MSNDAYFIEGLRTGRETVLQEIYDQFFSKVRTFVIQNKGNTTDAEDVFHNALIQLYIRLKNRQLTINSSFEAYLFTTCKNLWRRELNKKRVTKTLVVELEDKETENAFALLEQEQWELYIQKFQLLSENCRKVLTLLFNGTSYDEIVETFSYSSKVVARQRVFKCKAKLTKLIKEDAKFSKIKKL is the sequence of our target, a sigma-70 region 2 domain-containing protein from Flavobacteriales. We looked for a small binder, 88 residues long, that would hold it well. Every pose and every change in binding described here was computed by a model; nothing was tested at the bench.

The starting binder: MDEELEELLSKLDPSLLKEVEKHDKRFEKTFNKIIKKYKKKDDKFDESELNAIYDFWKPLRQVRLFNYAKSLLSKKGGGEVGFFYIFN

In silico complex, binder last:
Amino acid sequence: MSNDAYFIEGLRTGRETVLQEIYDQFFSKVRTFVIQNKGNTTDAEDVFHNALIQLYIRLKNRQLTINSSFEAYLFTTCKNLWRRELNKKRVTKTLVVELEDKETENAFALLEQEQWELYIQKFQLLSENCRKVLTLLFNGTSYDEIVETFSYSSKVVARQRVFKCKAKLTKLIKEDAKFSKIKKL
Amino acid sequence: MDEELEELLSKLDPSLLKEVEKHDKRFEKTFNKIIKKYKKKDDKFDESELNAIYDFWKPLRQVRLFNYAKSLLSKKGGGEVGFFYIFN
Repeated sequence: MSNDAYFIEGLRTGRETVLQEIYDQFFSKVRTFVIQNKGNTTDAEDVFHNALIQLYIRLKNRQLTINSSFEAYLFTTCKNLWRRELNKKRVTKTLVVELEDKETENAFALLEQEQWELYIQKFQLLSENCRKVLTLLFNGTSYDEIVETFSYSSKVVARQRVFKCKAKLTKLIKEDAKFSKIKKL
Repeated sequence: MDEELEELLSKLDPSLLKEVEKHDKRFEKTFNKIIKKYKKKDDKFDESELNAIYDFWKPLRQVRLFNYAKSLLSKKGGGEVGFFYIFN
């Protein structure tokens, strides 16, 4: 209740910090709804963004008065926008499923855990050199530092090594039978 | 937020920066479609609404890019390039 005025005012004035808090508090529920209704995370981002634009316009030009929850208003707007997208894709409205927050979030956490476990499993199968080089790279170590650390003859050689290590990891993941099962299409 | 976004982007390697650029271009295309719809609506659109939408674009784009970049970095720690490439 006390937060509704805060979100509404921040949205009306385009305040970045409030927009970020709106994202932090409400995007997950929208993402869950979209994913469970034949969408992906990118679709959810587009829907969420479009909803914020529509609410902004309504607040700026028509003096929207909200006597109910800001969250409820935002979520309803997102649901309506996604239903429009489904209709454009010729998907029947009877396939749209309303979601339970907690159970759906747990299912996504388990899926992400399985994806991460597959990645970690295959990463451990890489040679020690590949694991070390990729760890430094992904932690933001520059190629100049990587060259010094591994005594490579040049940055070109270091980049070639990184390319080959990434290719090995990708191949190991894609060849595992679990990959097709947990891959989102 | 500009400084926070720049700091976050500086932590991304070139392949992840390409993904951020692709995401930004996708958002720009979506935004242009929305603008096109509003320009064609009868009786409910005027120039002040268009200007308001353009003014809202900047802060909204910053928030979208920040969250996308954060998702590339914070998911599962430092080894995320291969993970996102394979699963996204």

This binder sat on the target through three of its helices and a few loop residues. In the second helix, Arg26 paired with the target's Asp43 and Asp46, while Phe31 and Ile34 lay against its Ile53. In the third, Phe56 filled a greasy pocket lined by the target's Leu11, Leu19, Leu52, Ile53 and Tyr56. Leu60 sat beside it, and Arg64 reached the target's Glu45 and Asp46. The last helix placed Phe83, Ile86 and Phe87 against a second patch around the target's Trp116 and Ile173. That was our first baseline.

## Variant 1: p.Asn88Asp

We began at the binder's last residue. Asn88 lay in a loop and had no lasting contact with the target. Provided p.Asn88Asp was present, the binder's hold was predicted to stay about the same, so the baseline stood. Asp88 found no lasting contact either, which probably explains why the added negative charge mattered so little.

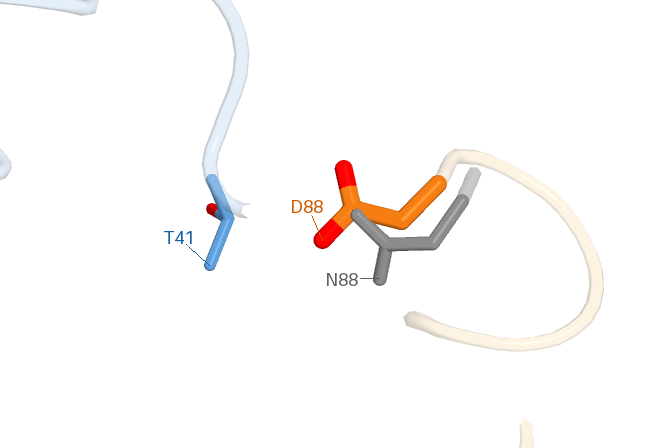
Close-up of p.Asn88Asp near the target's Thr41, with the old side chain gray, the new one orange and the target's residue blue. Only one of the repeated predictions is pictured each time, with dashes for its possible hydrogen bonds; some don't hold up in repeat predictions, and the text doesn't count them.

## Variant 2: p.Phe84Tyr

Phe84, in the last helix, made no steady contact with the target. After p.Phe84Tyr, the binder was predicted to show parity in affinity with the baseline, which we kept. Tyr84 also stayed clear of the target, so its extra hydroxyl probably had nothing there to work with.

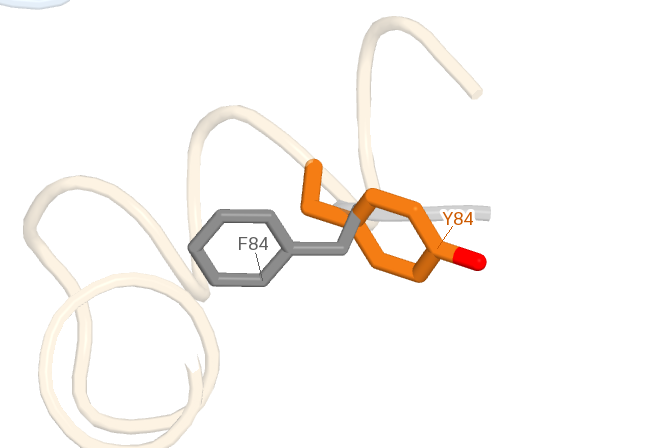
Close-up of p.Phe84Tyr, with the old binder laid onto the new pose.

## Variant 3: p.Tyr38Phe/p.Glu49Arg

Here two mutations came together. Tyr38 packed on the target's Ile57, and Glu49 hydrogen-bonded to its Asn61. The p.Tyr38Phe/p.Glu49Arg variant was predicted to engage the target about as strongly as the baseline, which stayed in place. Phe38 still covered Ile57 and Arg49 still hydrogen-bonded to Asn61. Keeping both contacts may be why little changed, though the pair can't tell us what each mutation did alone.

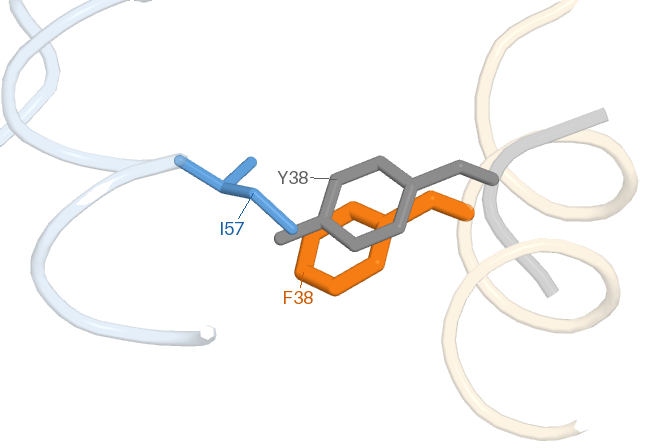
Close-up of p.Tyr38Phe beside the target's Ile57, with the old binder laid onto the new pose.

## Variant 4: p.Val81Asn

Val81, in the last helix, rested on the target's Phe138. With p.Val81Asn, binding was predicted to come out about equal to the baseline, and the mutation wasn't carried forward. Asn81 stayed against Phe138 and added a hydrogen bond to that residue's backbone. Perhaps the new polar contact made up for the lost greasy one.

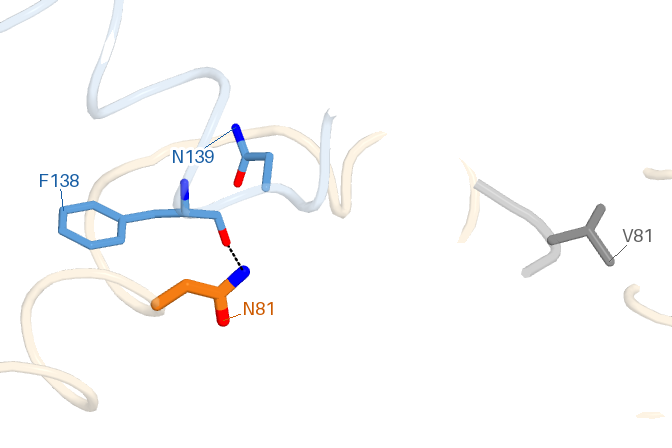
Close-up of p.Val81Asn by the target's Phe138 and Asn139, with the old binder laid onto the new pose.

## Variant 5: p.Leu60Phe

Leu60 packed against the target's His49, Leu52 and Ile53 from the middle of the third helix. Provided p.Leu60Phe was present, the binder's hold was predicted to loosen, so the baseline kept its leucine. Phe60 touched the same three residues, but Arg64 no longer packed on the target's Glu45. The larger ring may have been a poor fit in a space that suited leucine.

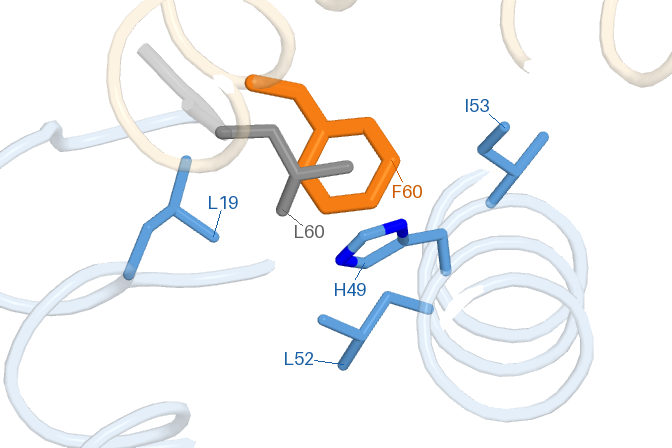
Close-up of p.Leu60Phe among the target's Leu19, His49, Leu52 and Ile53.

## Variant 6: p.Phe56Leu/p.Leu60Phe

The same Leu60 mutation returned, now with one at its neighbour Phe56, the residue in the pocket formed by the target's Leu11, Leu19, Leu52, Ile53 and Tyr56. After p.Phe56Leu/p.Leu60Phe, the binder was predicted to show a large loss in affinity, and the baseline was unchanged. The model gave no placement we could trust, so new contacts can't be read. Since p.Leu60Phe alone had cost less, the smaller Leu56 may have left that pocket underfilled.

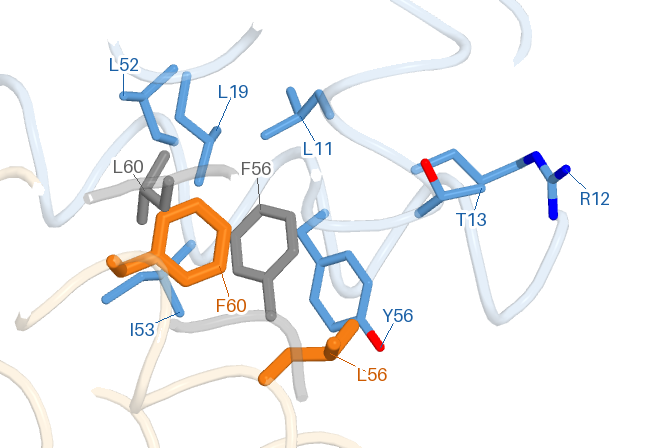
Close-up of p.Phe56Leu/p.Leu60Phe around the target's Leu11, Leu19, Leu52, Ile53 and Tyr56.

## Variant 7: p.Gln62Ile

Gln62 lay against the target's Glu16. The p.Gln62Ile variant was predicted to engage the target about as strongly as the baseline, which we left alone. Ile62 kept the contact with Glu16. Swapping a polar side chain for a greasy one probably mattered little because neither formed a specific bond there.

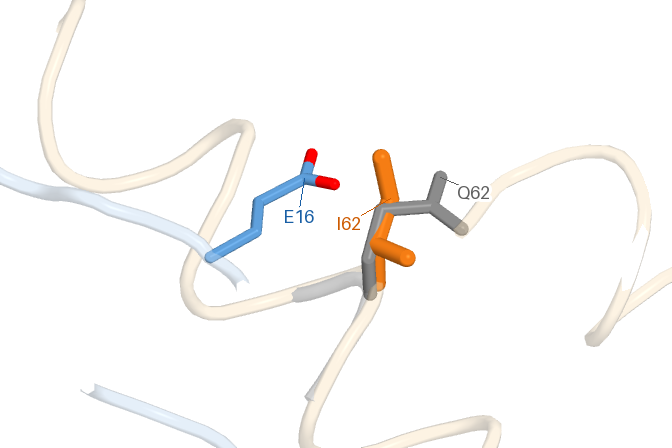
Close-up of p.Gln62Ile beside the target's Glu16, with the old binder laid onto the new pose.

## Variant 8: p.Glu49Gln/p.Asn67Leu

Glu49 hydrogen-bonded to the target's Asn61. Asn67, further along the same helix, hydrogen-bonded to the target's Gln20 and packed on its Tyr23. With p.Glu49Gln/p.Asn67Leu, binding was predicted to come out far weaker than for the baseline, so neither mutation was kept. Again the model settled on no reliable pose. Leucine can't replace the side-chain hydrogen bond of Asn67, which may be part of the cost, but the two mutations weren't separated.

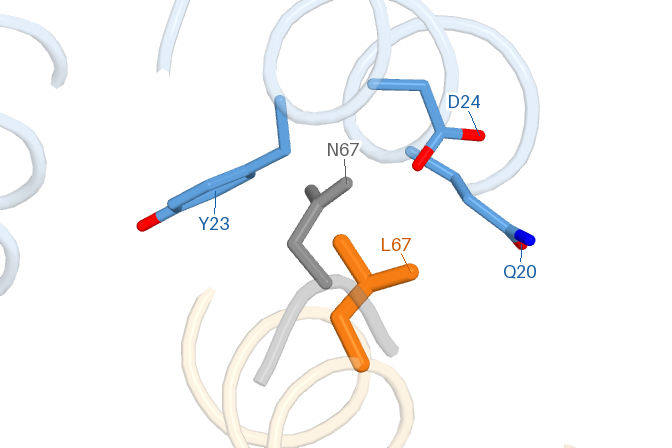
Close-up of p.Asn67Leu near the target's Gln20, Tyr23 and Asp24.

## Variant 9: p.Lys58Gln/p.Glu80Asp

Lys58 only grazed the target's Glu16, while Glu80 packed on its Trp116. Provided p.Lys58Gln/p.Glu80Asp was present, the binder's hold was predicted to remain about the same, and the baseline carried on. Gln58 had no steady contact, and the shorter Asp80 only brushed Trp116. Both sites probably contributed little to begin with.

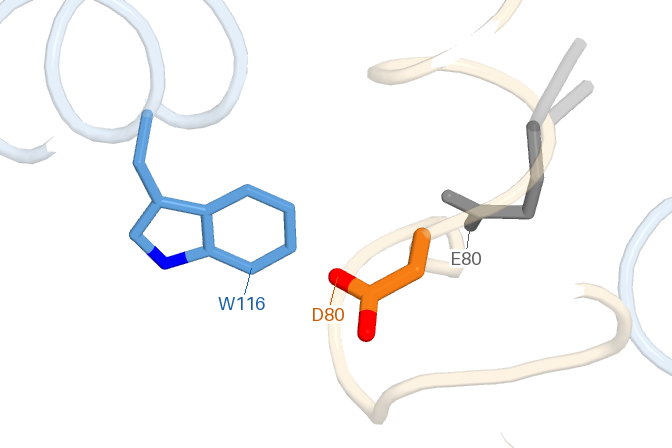
Close-up of p.Glu80Asp by the target's Trp116, with the old binder laid onto the new pose.

## Variant 10: p.Phe56Tyr/p.Leu60Glu

We were back at the central pair: Phe56 in its greasy pocket, and Leu60 on the target's His49, Leu52 and Ile53. After p.Phe56Tyr/p.Leu60Glu, the binder was predicted to show a large loss in affinity relative to the baseline, which held its place. No trustworthy pose emerged. A charged Glu60 would be expected to sit badly against Leu52 and Ile53, though Tyr56 may share the blame.

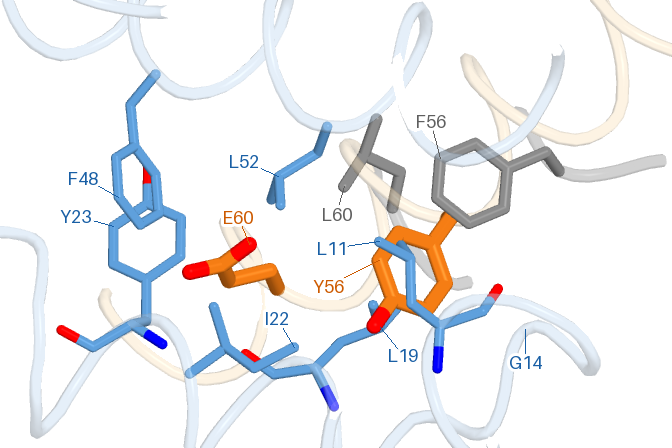
Close-up of p.Phe56Tyr/p.Leu60Glu, laid onto the earlier design's pose, near the target's Leu11, Leu19, Phe48 and Leu52.

## Variant 11: p.Lys76Tyr/p.Phe83Gln

Lys76, in a loop, had no steady contact. Phe83 packed on the target's Gln115, Trp116 and Tyr119. The p.Lys76Tyr/p.Phe83Gln variant was predicted to engage the target about as strongly as the baseline, so we moved on without it. That was surprising: Gln83 and Tyr76 made no lasting contacts, and Glu80 and Val81 lost theirs. The pose shifted, but the contacts don't explain why binding held up.

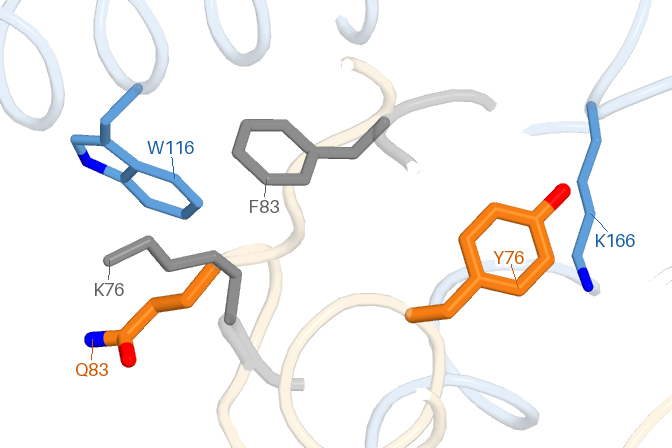
Close-up of p.Lys76Tyr/p.Phe83Gln near the target's Trp116 and Lys166.

## Variant 12: p.Lys44Arg/p.Arg64Leu

Lys44 sat in a loop away from the target. Arg64 packed on the target's Glu45 and His49 and paired in charge with Glu45 and Asp46. With p.Lys44Arg/p.Arg64Leu, binding was predicted to come out far stronger than for the baseline, and this variant became the new one. Arg44 still touched nothing, while Leu64 packed on the target's Tyr23 and His49. A greasy side chain may suit those rings better than a charged one, though this pair alone couldn't prove it.

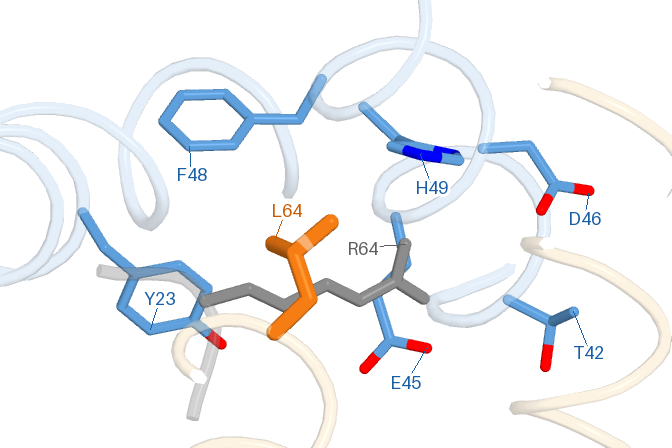
Close-up of p.Arg64Leu among the target's Tyr23, Glu45, Asp46, Phe48 and His49.

## Variant 13: p.Leu64Arg

This variant put arginine back at position 64 and left Arg44 in place. Leu64 had been packing on the target's Tyr23 and His49. Provided p.Leu64Arg was present, the binder's hold was predicted to loosen greatly, so the baseline kept Leu64. Arg64 recovered its charge pairing with Asp46 and hydrogen-bonded to His49, yet the pose shifted. With position 64 now isolated, greasy packing there seemed worth more than the regained charge contacts.

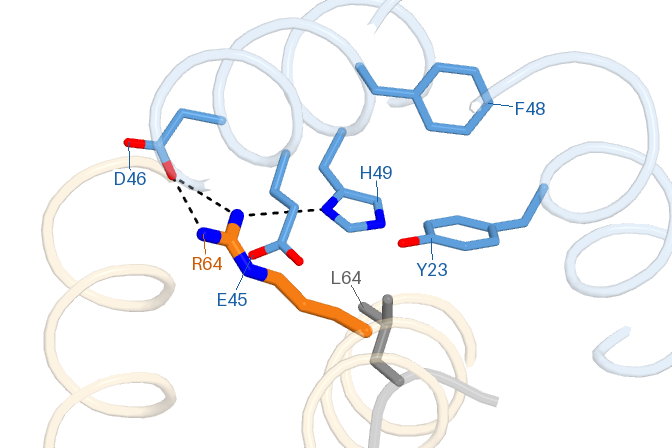
Close-up of p.Leu64Arg near the target's Tyr23, Glu45, Asp46, Phe48 and His49.

## Variant 14: p.Leu8Gly/p.Leu73Glu

Neither Leu8, in the first helix, nor Leu73, in the third, had a steady contact with the target. After p.Leu8Gly/p.Leu73Glu, the binder was predicted to show a large loss in affinity, and the baseline stood. The replacements touched nothing lasting either, but the pose shifted and Met1 left the target's Glu16. Losing two greasy side chains may have unsettled the binder's own fold; which one mattered more is unknown.

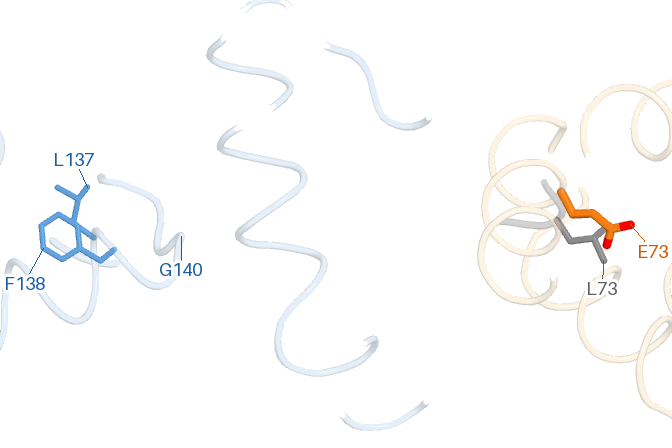
Close-up of p.Leu73Glu near the target's Leu137, Phe138 and Gly140.

## Variant 15: p.Gly77Ser/p.Gly79Glu

Both glycines lay in the loop before the last helix. Gly77 just grazed the target's Ile120, Phe123 and Gln124, while Gly79 hydrogen-bonded through its backbone to Tyr119. The p.Gly77Ser/p.Gly79Glu variant was predicted to engage the target about as strongly as the baseline, which went forward unchanged. Ser77 skimmed Asn139, and Glu79 kept the backbone bond while packing on Ile120. Keeping that bond may have helped binding hold steady.

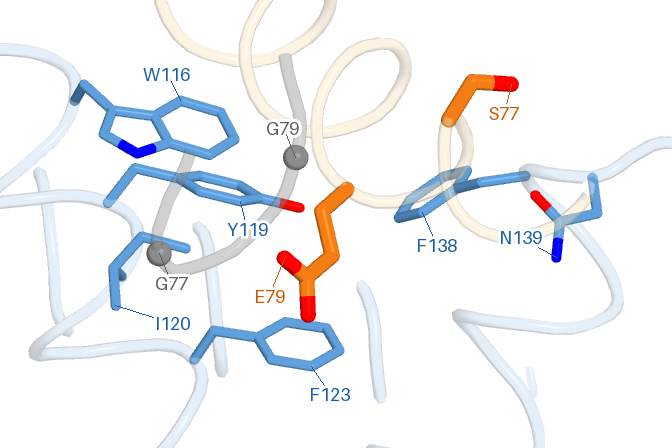
Close-up of p.Gly77Ser/p.Gly79Glu near the target's Trp116, Tyr119, Ile120 and Asn139.

## Variant 16: p.Phe31Met/p.Ile86Ala

Phe31 packed on the target's Ile53, and Ile86 on its Tyr119 and Ile173. With p.Phe31Met/p.Ile86Ala, binding was predicted to come out about equal to the baseline, so neither mutation was adopted. Met31 still covered Ile53, but the small Ala86 barely met Ile173. Methionine is greasy too, which may be why that side held; the contacts don't show why trimming Ile86 cost so little.

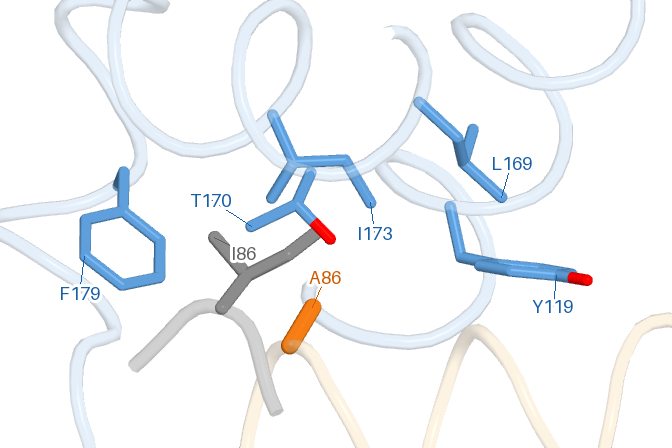
Close-up of p.Ile86Ala near the target's Tyr119, Leu169, Ile173 and Phe179.

## Variant 17: p.Met1Arg

Met1, at the very start of the binder, packed on the target's Glu16. Provided p.Met1Arg was present, the binder's hold was predicted to tighten, and the mutation was carried into a new baseline. Arg1 stayed on Glu16 and added a hydrogen bond to Gln20. Arg26 also paired with Asp43 again. A positive, polar side chain probably suits the acidic Glu16 and polar Gln20 better than methionine does.

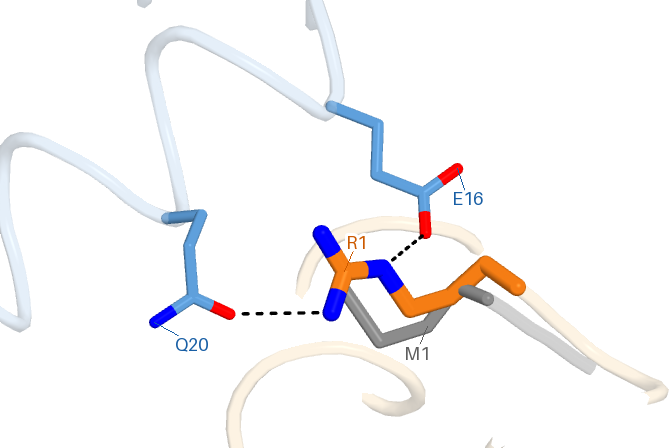
Close-up of p.Met1Arg beside the target's Glu16 and Gln20, with the old binder laid onto the new pose.

## The best design

That last variant was the best of the series. It carried p.Met1Arg, p.Lys44Arg and p.Arg64Leu, and was predicted to bind far more strongly than the starting design.

The final binder: RDEELEELLSKLDPSLLKEVEKHDKRFEKTFNKIIKKYKKKDDRFDESELNAIYDFWKPLRQVLLFNYAKSLLSKKGGGEVGFFYIFN

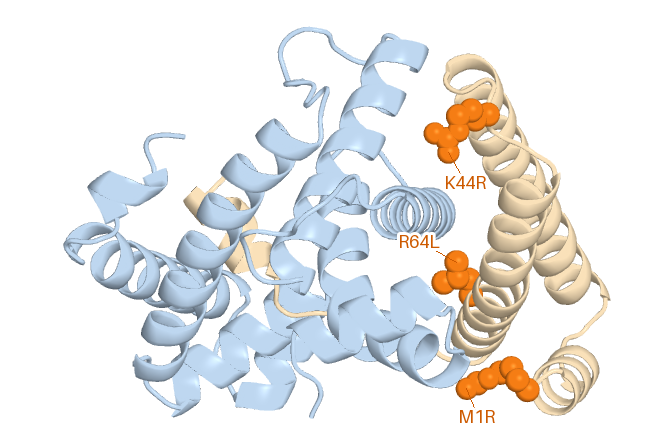
The whole final complex, with the target pale blue, the binder pale orange, and the side chains that differ from the start shown as orange spheres.

## What this target wants from a binder

The predictions favored a greasy centre on the third helix. Position 60 wanted leucine: phenylalanine cost affinity by itself, and glutamate appeared only in a variant that lost heavily. Position 56 probably wants phenylalanine for its pocket, though it was never changed alone. Position 64 gave the clearest lesson. Leucine against the target's Tyr23 and His49 was favored strongly over arginine, even with acidic residues nearby.

Around that centre, polar and charged groups had their place. Arginine at position 1 suited the target's Glu16 and Gln20. Arg26 faced Asp43 and Asp46, but was never varied. Asn67 is worth keeping for its bond to Gln20, with the caution that it was tested only alongside a change at Glu49.

The last helix was more forgiving. Asparagine at 81 was tolerated alone, as were glutamine at 83 and alanine at 86 in paired variants, so contacts there were a poor guide to predicted affinity. The predictions advise against bulk or charge at 60, arginine at 64, and careless changes to greasy residues such as Leu8 and Leu73, which may support the binder without touching the target.